User: The target is a DUF190 domain-containing protein from Massilia.

Target sequence: MAIDLFCYSSNSKEELGLVIKGLSAQVEEFYSNKFIVSLAREASQIHHEIAMEHGLNARSLFLIRVNEKNAVEELPELVSMVKNIVGGNKVIVLLENEKLL

Starting nanobody, numbered sequentially along the chain: QVKLEESGGGSVQTGGSLRLTCAASGRTLRRYSVGWFRQAPGKEREFVSGIDGREGNTGYADSVKGRFTISRDNAKNTVDLQMNSLKPEDTAIYYCAAVPLFGILTDPSSYLYWGQGTQVTVSS

This is the structural model for those sequences.
């Protein structure tokens, strides 16, 4: 089963889409293909409810797929990068859509 | 994954100089952004200087511009802060911090790795 990070954002889908281009470039440069960053999507009702349990009013989300076995050890650095690029108060990252990172 | 250790702190008189070194182990800082921060008693941790991981551009807080110089030595895996023309208001614990991200980042919350700090005391 694939390991996915659910990255919920209070940005609009359009705003998140612009930010993701920068994030994808940095992820590729630091980690090559260890992680695959998806396109932005609008948050569904379920997505909104899950993010609100963690205090975020999510309008959008994207996924990061962990593409290699040993990439799990890089998660703290990846999460730091996501929070810095998207905005620490505008994003939360859930491992397997459950565990807040 | 990255351990940071500061050295070079100490006591000097107003007008003196000190050179702080942030040494890294575990991983090279070659592409990490690195920042120096300081915290005086009763104050919040504040940005002093930073160096970009991509192009090596540098940034400085207004209060230290012209007096402090940040530099990186990839061979030694260190980032130094040369502090000249020191003033009593520069007295603080100085911390280095690092994050695998490009840019000069002035918010302490942007940084993942932190050193233990080194005391700088500037007397009148």
């Amino acid at each position: 089963m694939a390991i996915d990070l659910f990255c919920y954002s209070s940005n609009s889908k359009e705003e998140l889409g612009l930010v993701i281009k920068g994030l994808s470039a940095q992820v590729e440069e630091f980690y090559s293909n260890k992680f695959i960053v998806s396109l932005a999507r609008e948050a569904s009702q379920i997505h909104h409810e899950i993010a609100m349990e963690h205090g975020l009013n999510a309008r959008s989300l994207f996924l990061i797929r962990v593409n290699e076995k040993n990439a799990v050890e890089e998660l703290p650095e990846l999460v730091s990068m996501v929070k810095n690029i998207v905005g620490g108060n505008k994003v939360i990252v859930l491992l397997e859509n459950e565990k807040l990172l | 994954q990255v351990k940071l250790e500061e050295s070079g702190g100490g006591s000097v008189q107003t007008g003196g100089s000190l050179r702080l070194t942030c040494a890294a182990s575990g991983r090279t800082l070659r592409r990490y952004s690195v920042g120096w921060f300081r915290q005086a008693p009763g104050k919040e941790r504040e940005f002093v200087s930073g160096i970009d991981g991509r192009e090596g551009n540098t940034g400085y807080a207004d209060s230290v511009k012209g007096r402090f110089t940040i530099s990186r030595d990839n061979a030694k895996n260190t980032v130094d802060l040369q502090m000249n023309s020191l003033k009593p208001e520069d007295t603080a614990i100085y911390y280095c911090a690092a994050v695998p991200l490009f840019g000069i980042l002035t918010d302490p919350s942007s940084y993942l790795y932190w050193g233990q700090g080194t005391q700088v005391t500037v007397s009148s």

All structures and binding changes here are computed predictions, unconfirmed by measurement.

The first trial swaps two binder residues, Tyr32Met in CDR1 and Arg54Leu in CDR2. Tyr32 hydrogen-bonds to target Glu77, and Arg54 forms a salt bridge with target Glu29. How does predicted affinity change?

Model: It falls sharply, and the binder has no reliable modelled position. Both swaps give a glutamate a nonpolar partner, a likely cause, though their effects cannot be separated. The starting design stays.

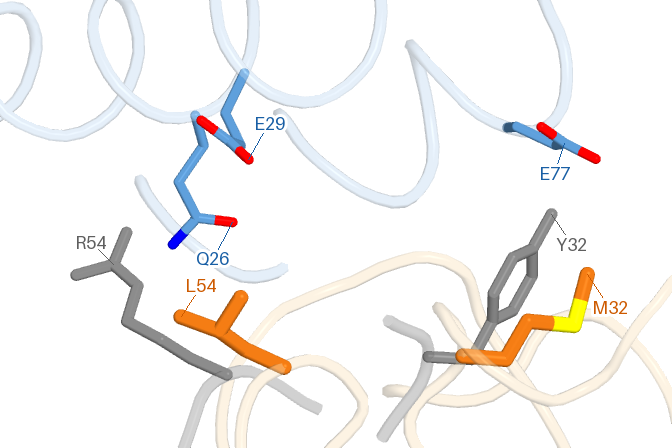
Tyr32Met and Arg54Leu near target Gln26, Glu29 and Glu77, with old side chains gray, new ones orange and target residues blue. The close-ups each come from a single predicted structure, whose polar contacts are dashed; the text counts only contacts that most of the models share.

User: In CDR3, Phe102 rests against target Gln26, Glu29 and Phe30, with a backbone hydrogen bond to Gln26. Rate Phe102Ile: helps, hurts, or neutral?

Model: It is predicted to help, giving the best design so far. Isoleucine keeps the same contacts, so they do not explain the gain.

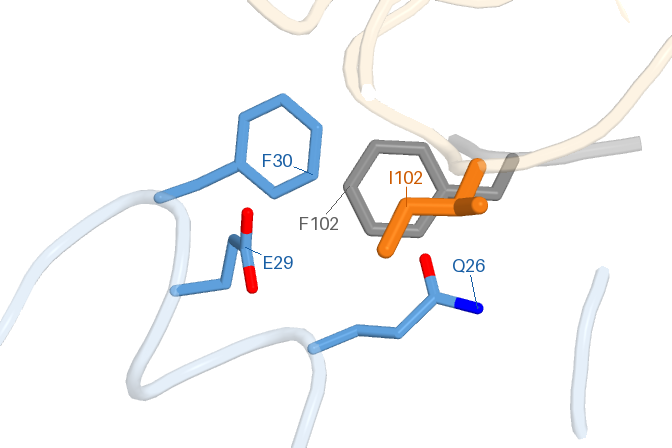
Phe102Ile beside target Gln26, Glu29 and Phe30.

User: Leu105 in CDR3 has no consistent contact with the target. Is the predicted effect of Leu105Pro positive, negative, or null?

Model: Positive, and the swap carries forward. Proline makes no consistent contact either, and binder Tyr32 stops touching target Phe30. Proline restricts the backbone, so it may steady the loop in a useful shape.

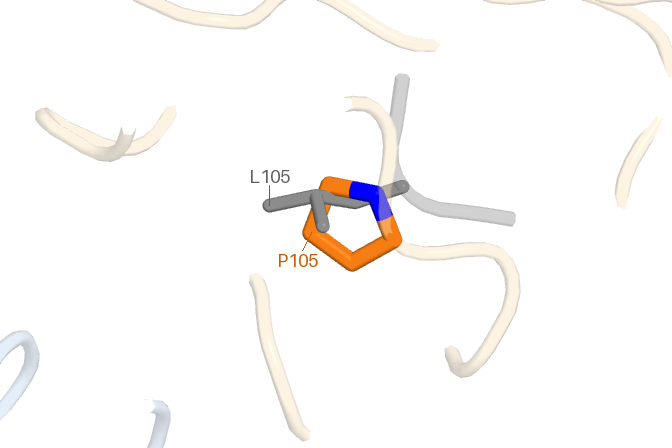
Leu105Pro, with no target residue close enough to show.

User: Pro100 in CDR3 lies against target Phe30 and Glu77. Describe the change in predicted affinity from Pro100Thr.

Model: Predicted affinity holds about steady, so proline stays. Threonine still touches Phe30 and hydrogen-bonds to Glu77. Binder Arg31 trades contacts with target Glu29 and Phe30 for a salt bridge to Glu77, while binder Arg54 pairs with Glu29. These gains and losses may cancel.

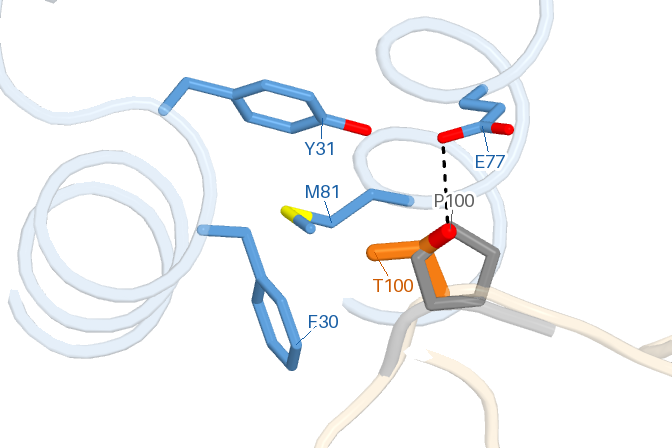
Pro100Thr among target Phe30, Tyr31, Glu77 and Met81.

User: Rate Pro100Leu with Ser110Thr, both in CDR3. Pro100 touches target Phe30 and Glu77, and Ser110 hydrogen-bonds to target Asn84 through both backbone and side chain.

Model: The pair hurts predicted binding and is dropped. Leucine touches target Phe30 and Tyr31 instead of Phe30 and Glu77, and threonine keeps only the backbone bond. Binder Arg54 gains a salt bridge to target Glu29, while binder Arg31 loses its bond to that residue's backbone. Either swap could be responsible.

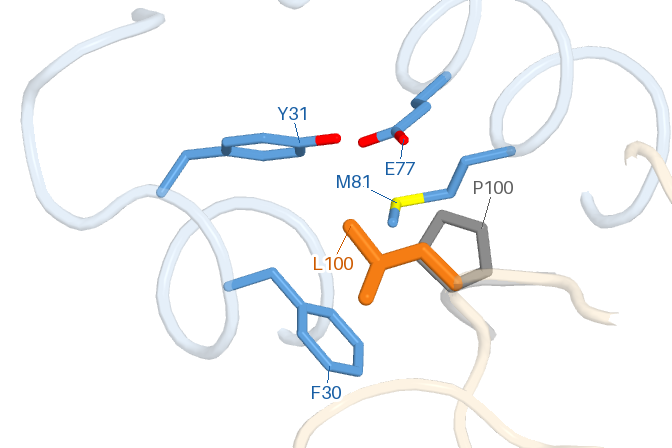
Pro100Leu among target Phe30, Tyr31, Glu77 and Met81.

User: From those same residues and contacts, is the predicted effect of Pro100Ala with Ser110Pro positive, negative, or null?

Model: Strongly negative, so neither is kept. Alanine touches only target Phe30, and proline retains just the backbone bond to target Asn84. Lost contacts or altered loop geometry could account for the drop.

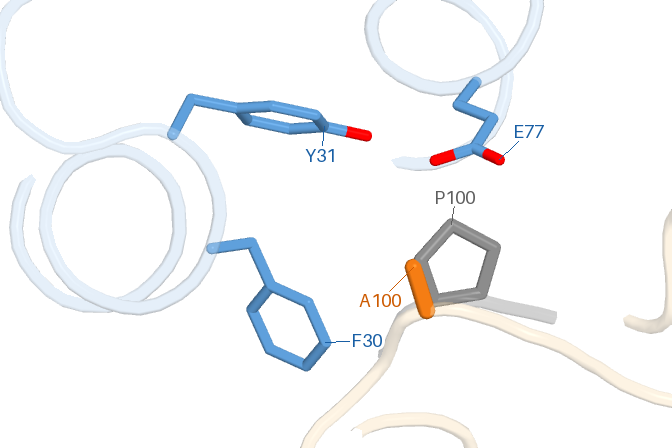
Pro100Ala beside target Phe30, Tyr31 and Glu77.

User: Next come Arg31Lys in CDR1 and Ile102Trp. Arg31 touches target Phe30 and hydrogen-bonds to the backbone of Glu29 and Phe30. Ile102 touches target Gln26 and Phe30, with a backbone bond to Gln26. What happens to predicted affinity?

Model: It rises, making this the best design so far. Lysine keeps only the packing against Phe30. Tryptophan retains isoleucine's contacts, extends to target Ala25 and Glu29, and hydrogen-bonds to Glu29, which also gains a salt bridge from binder Arg54. A broad ring with a hydrogen-bond donor plausibly suits this partly polar patch, but the credit belongs to the pair.

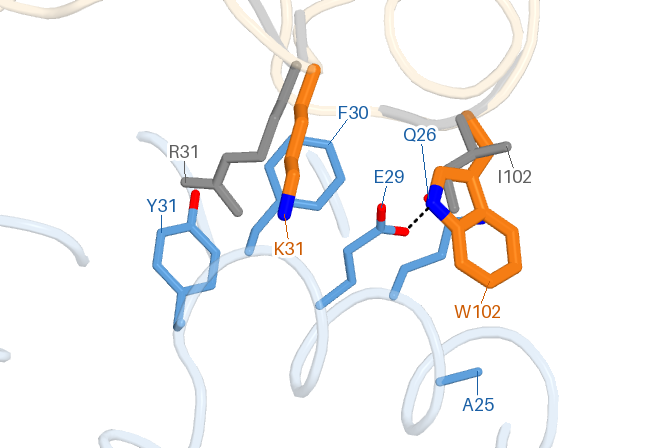
Ile102Trp and Arg31Lys beside target Ala25, Gln26, Glu29 and Phe30.

User: Rate Arg54Tyr, which replaces the arginine paired with target Glu29.

Model: It hurts predicted binding, so arginine stays. Tyrosine finds no lasting contact, and binder Trp102 loses its hydrogen bond to Glu29. The positive charge probably both attracts that glutamate and positions it for the tryptophan.

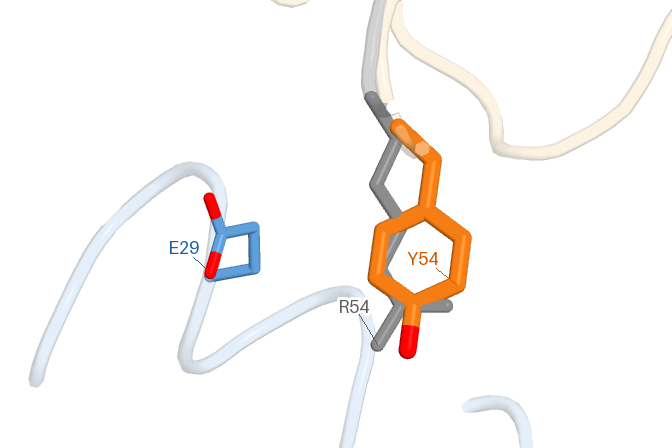
Arg54Tyr near target Glu29.

User: Back at Pro100, against target Phe30 and Glu77, is the predicted effect of Pro100Tyr positive, negative, or null?

Model: Strongly negative, and proline remains. Tyrosine touches both residues plus target Tyr31, but the binder shifts on the target. Since compact threonine is tolerated, the large ring may not fit the original arrangement.

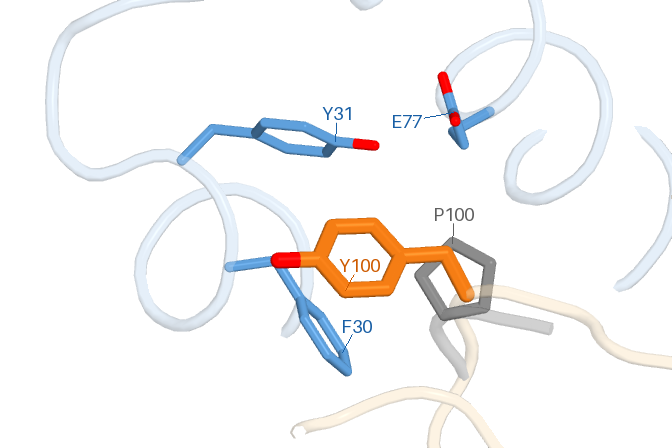
Pro100Tyr beside target Phe30, Tyr31 and Glu77.

User: Leu101 in CDR3 nestles against target Met81, Asn84 and Ile85. Describe the predicted change from Leu101Pro.

Model: Predicted affinity falls steeply, with no dependable binding arrangement, so leucine stays. Proline probably cannot reach across this largely hydrophobic helical patch, and it may distort the loop.

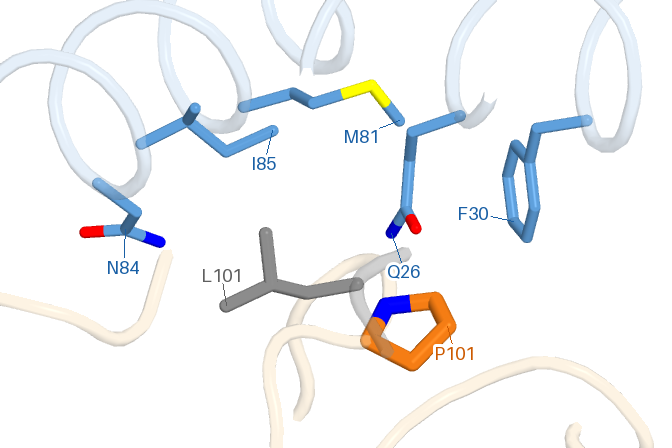
Leu101Pro near target Met81, Asn84 and Ile85.

User: Arg27 in CDR1 forms salt bridges with target Glu74 and Glu77. Rate Arg27Lys.

Model: Roughly neutral in the prediction, so arginine is retained. Lysine makes both salt bridges, suggesting that either long, positive side chain serves here.

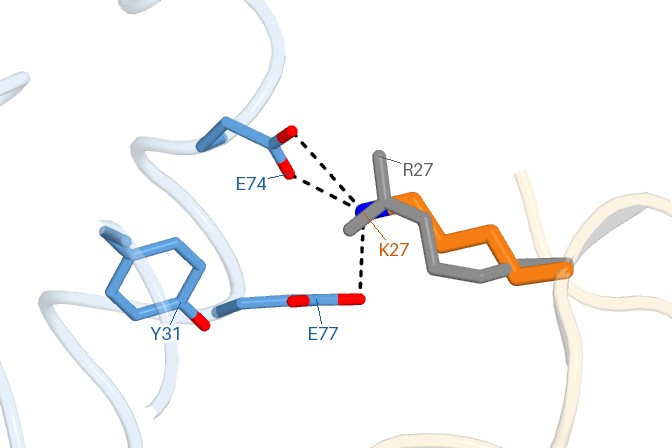
Arg27Lys near target Glu74 and Glu77.

User: Tyr113 in CDR3 leans on target Glu77 and hydrogen-bonds to it. Is the predicted effect of Tyr113Glu positive, negative, or null?

Model: Strongly negative, and the swap is discarded. The new glutamate has no stable contact. It gives up the ring and its hydroxyl, and its charge likely repels Glu77.

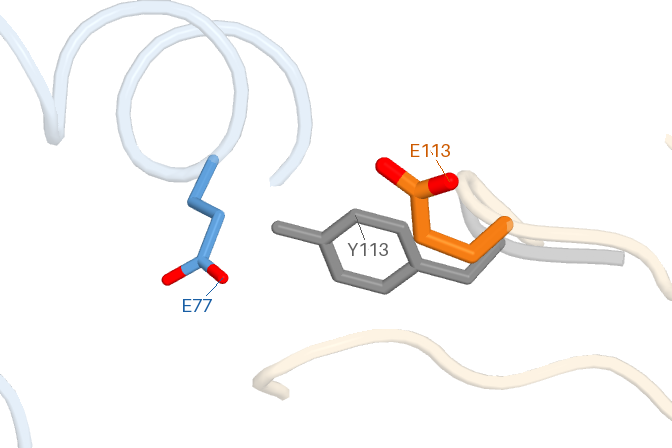
Tyr113Glu near target Glu77.

User: Trp102 covers target Ala25, Gln26, Glu29 and Phe30, hydrogen-bonding to Glu29 and, through a backbone bond, to Gln26. How does Trp102Leu change predicted affinity?

Model: It falls, so tryptophan stays. Leucine keeps the Gln26 and Phe30 contacts but loses Ala25 and Glu29. This single swap supports the value of tryptophan's reach and donor group. Size alone is an unlikely explanation, since isoleucine outperforms phenylalanine.

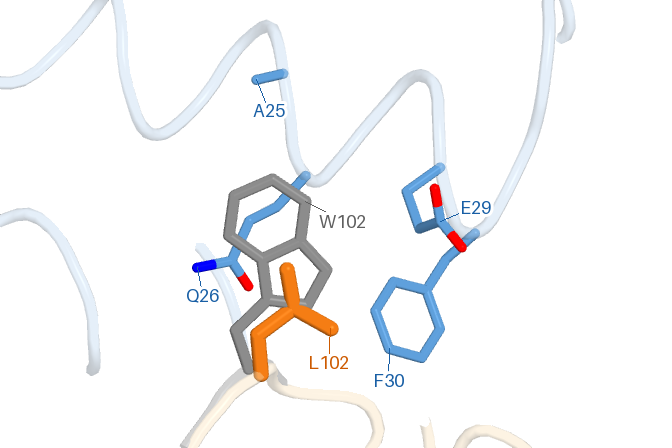
Trp102Leu beside target Ala25, Gln26, Glu29 and Phe30.

User: Rate Arg27Tyr with Leu101Met. Arg27 pairs with target Glu74 and Glu77, and Leu101 touches target Met81, Asn84 and Ile85.

Model: Together they hurt predicted binding badly and are dropped. Tyrosine holds no contact, methionine touches only Asn84, and binder Trp102 comes away from target Phe30. Both lost charge pairing and lost hydrophobic packing may contribute.

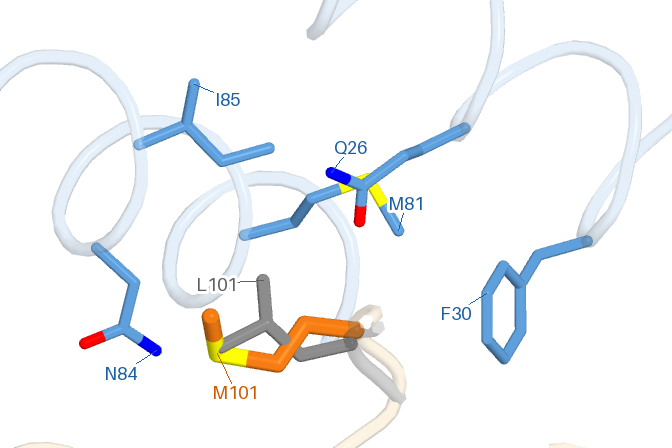
Leu101Met near target Phe30, Met81, Asn84 and Ile85.

User: Ser110 hydrogen-bonds to target Asn84, and Leu112, also in CDR3, rests on target Glu77 and Ser80. Is the predicted effect of Ser110Tyr with Leu112Val positive, negative, or null?

Model: Strongly negative, so neither carries forward. No trustworthy complex emerges to show why. Tyrosine might crowd the helix, or the shorter valine might fail to reach it.

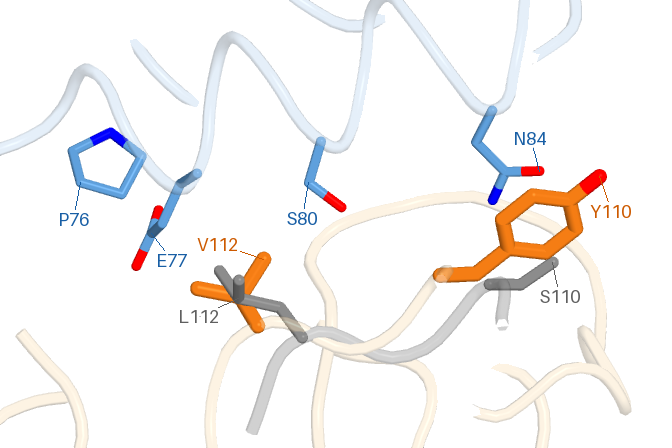
Ser110Tyr and Leu112Val near target Glu77, Ser80 and Asn84.

User: Describe the predicted change from Arg54Gly with Leu101His. Arg54 pairs with target Glu29, and Leu101 contacts target Met81, Asn84 and Ile85.

Model: Predicted affinity falls sharply, and the best design so far stands. Glycine has no lasting contact, and histidine touches only Asn84. Binder Pro100 gains target Met81, while binder Leu112 loses target Ser80. The missing charge and a polar ring on a hydrophobic patch are both plausible causes.

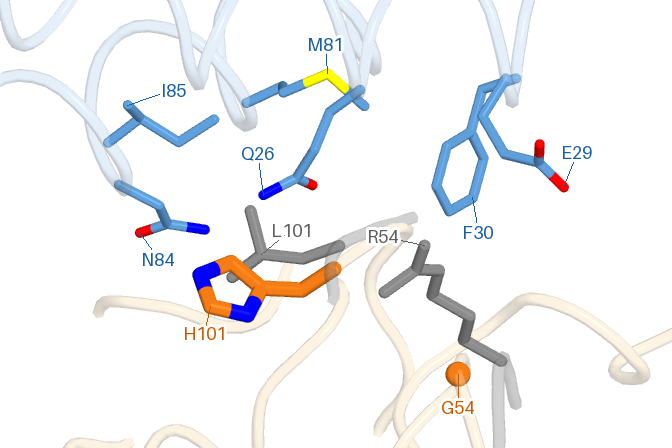
Leu101His and Arg54Gly near target Glu29, Met81, Asn84 and Ile85.

User: Rate Leu101Phe with Ser110Leu. Leu101 again starts against target Met81, Asn84 and Ile85, and Ser110 has its two hydrogen bonds to Asn84.

Model: The prediction is about neutral, and the pair is not adopted. Phenylalanine keeps Asn84 and Ile85. Leucine at 110 keeps the backbone bond and packs against target Lys83 and Asn84. Target Glu29 loses its bonds to binder Arg54 and Trp102 but pairs with binder Lys31. Binder Tyr32 gains target Phe30, and binder Leu112 loses target Ser80. The new contacts may offset the losses.

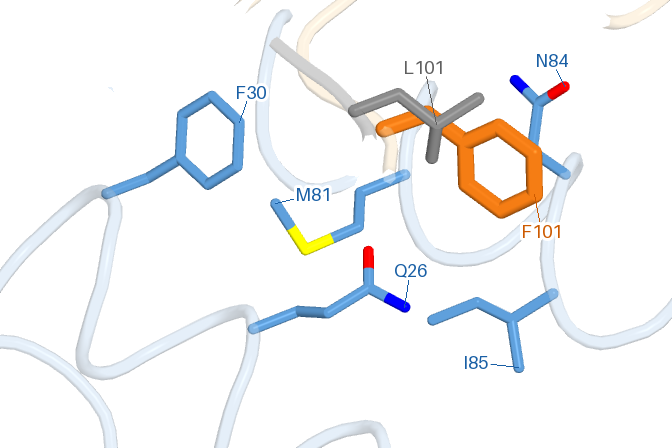
Leu101Phe near target Met81, Asn84 and Ile85.

User: Which design is best overall, and what does this target want?

Model: The best carries Arg31Lys, Phe102Trp and Leu105Pro relative to the start. Its predicted binding is far better, and its interface is modelled with confidence.

Final sequence: QVKLEESGGGSVQTGGSLRLTCAASGRTLRKYSVGWFRQAPGKEREFVSGIDGREGNTGYADSVKGRFTISRDNAKNTVDLQMNSLKPEDTAIYYCAAVPLWGIPTDPSSYLYWGQGTQVTVSS

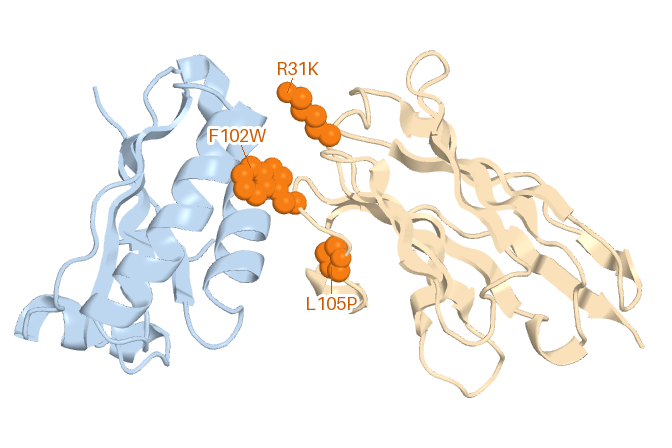
The final complex, with the target pale blue, the binder pale orange and side chains that differ from the start as orange spheres.

The predictions favor positive charges and hydrogen-bond donors facing the target's glutamates: arginine or lysine at binder position 27 for Glu74 and Glu77, arginine at 54 for Glu29, and tyrosine at 113 for Glu77. Tyr32 also bonds to Glu77, though it is never swapped alone.

In CDR3, they favor proline or threonine at 100 against target Phe30, tryptophan at 102 across Ala25, Gln26, Glu29 and Phe30, and proline at 105, away from direct contact. Position 101 appears to need a hydrophobic side chain that reaches target Ile85, as leucine and phenylalanine do. Ser110 and Leu112 line the same target helix, although serine is replaceable in one combination.

The predictions argue against a negative charge at 113, an uncharged replacement at 54, a bulky ring at 100 and proline at 101.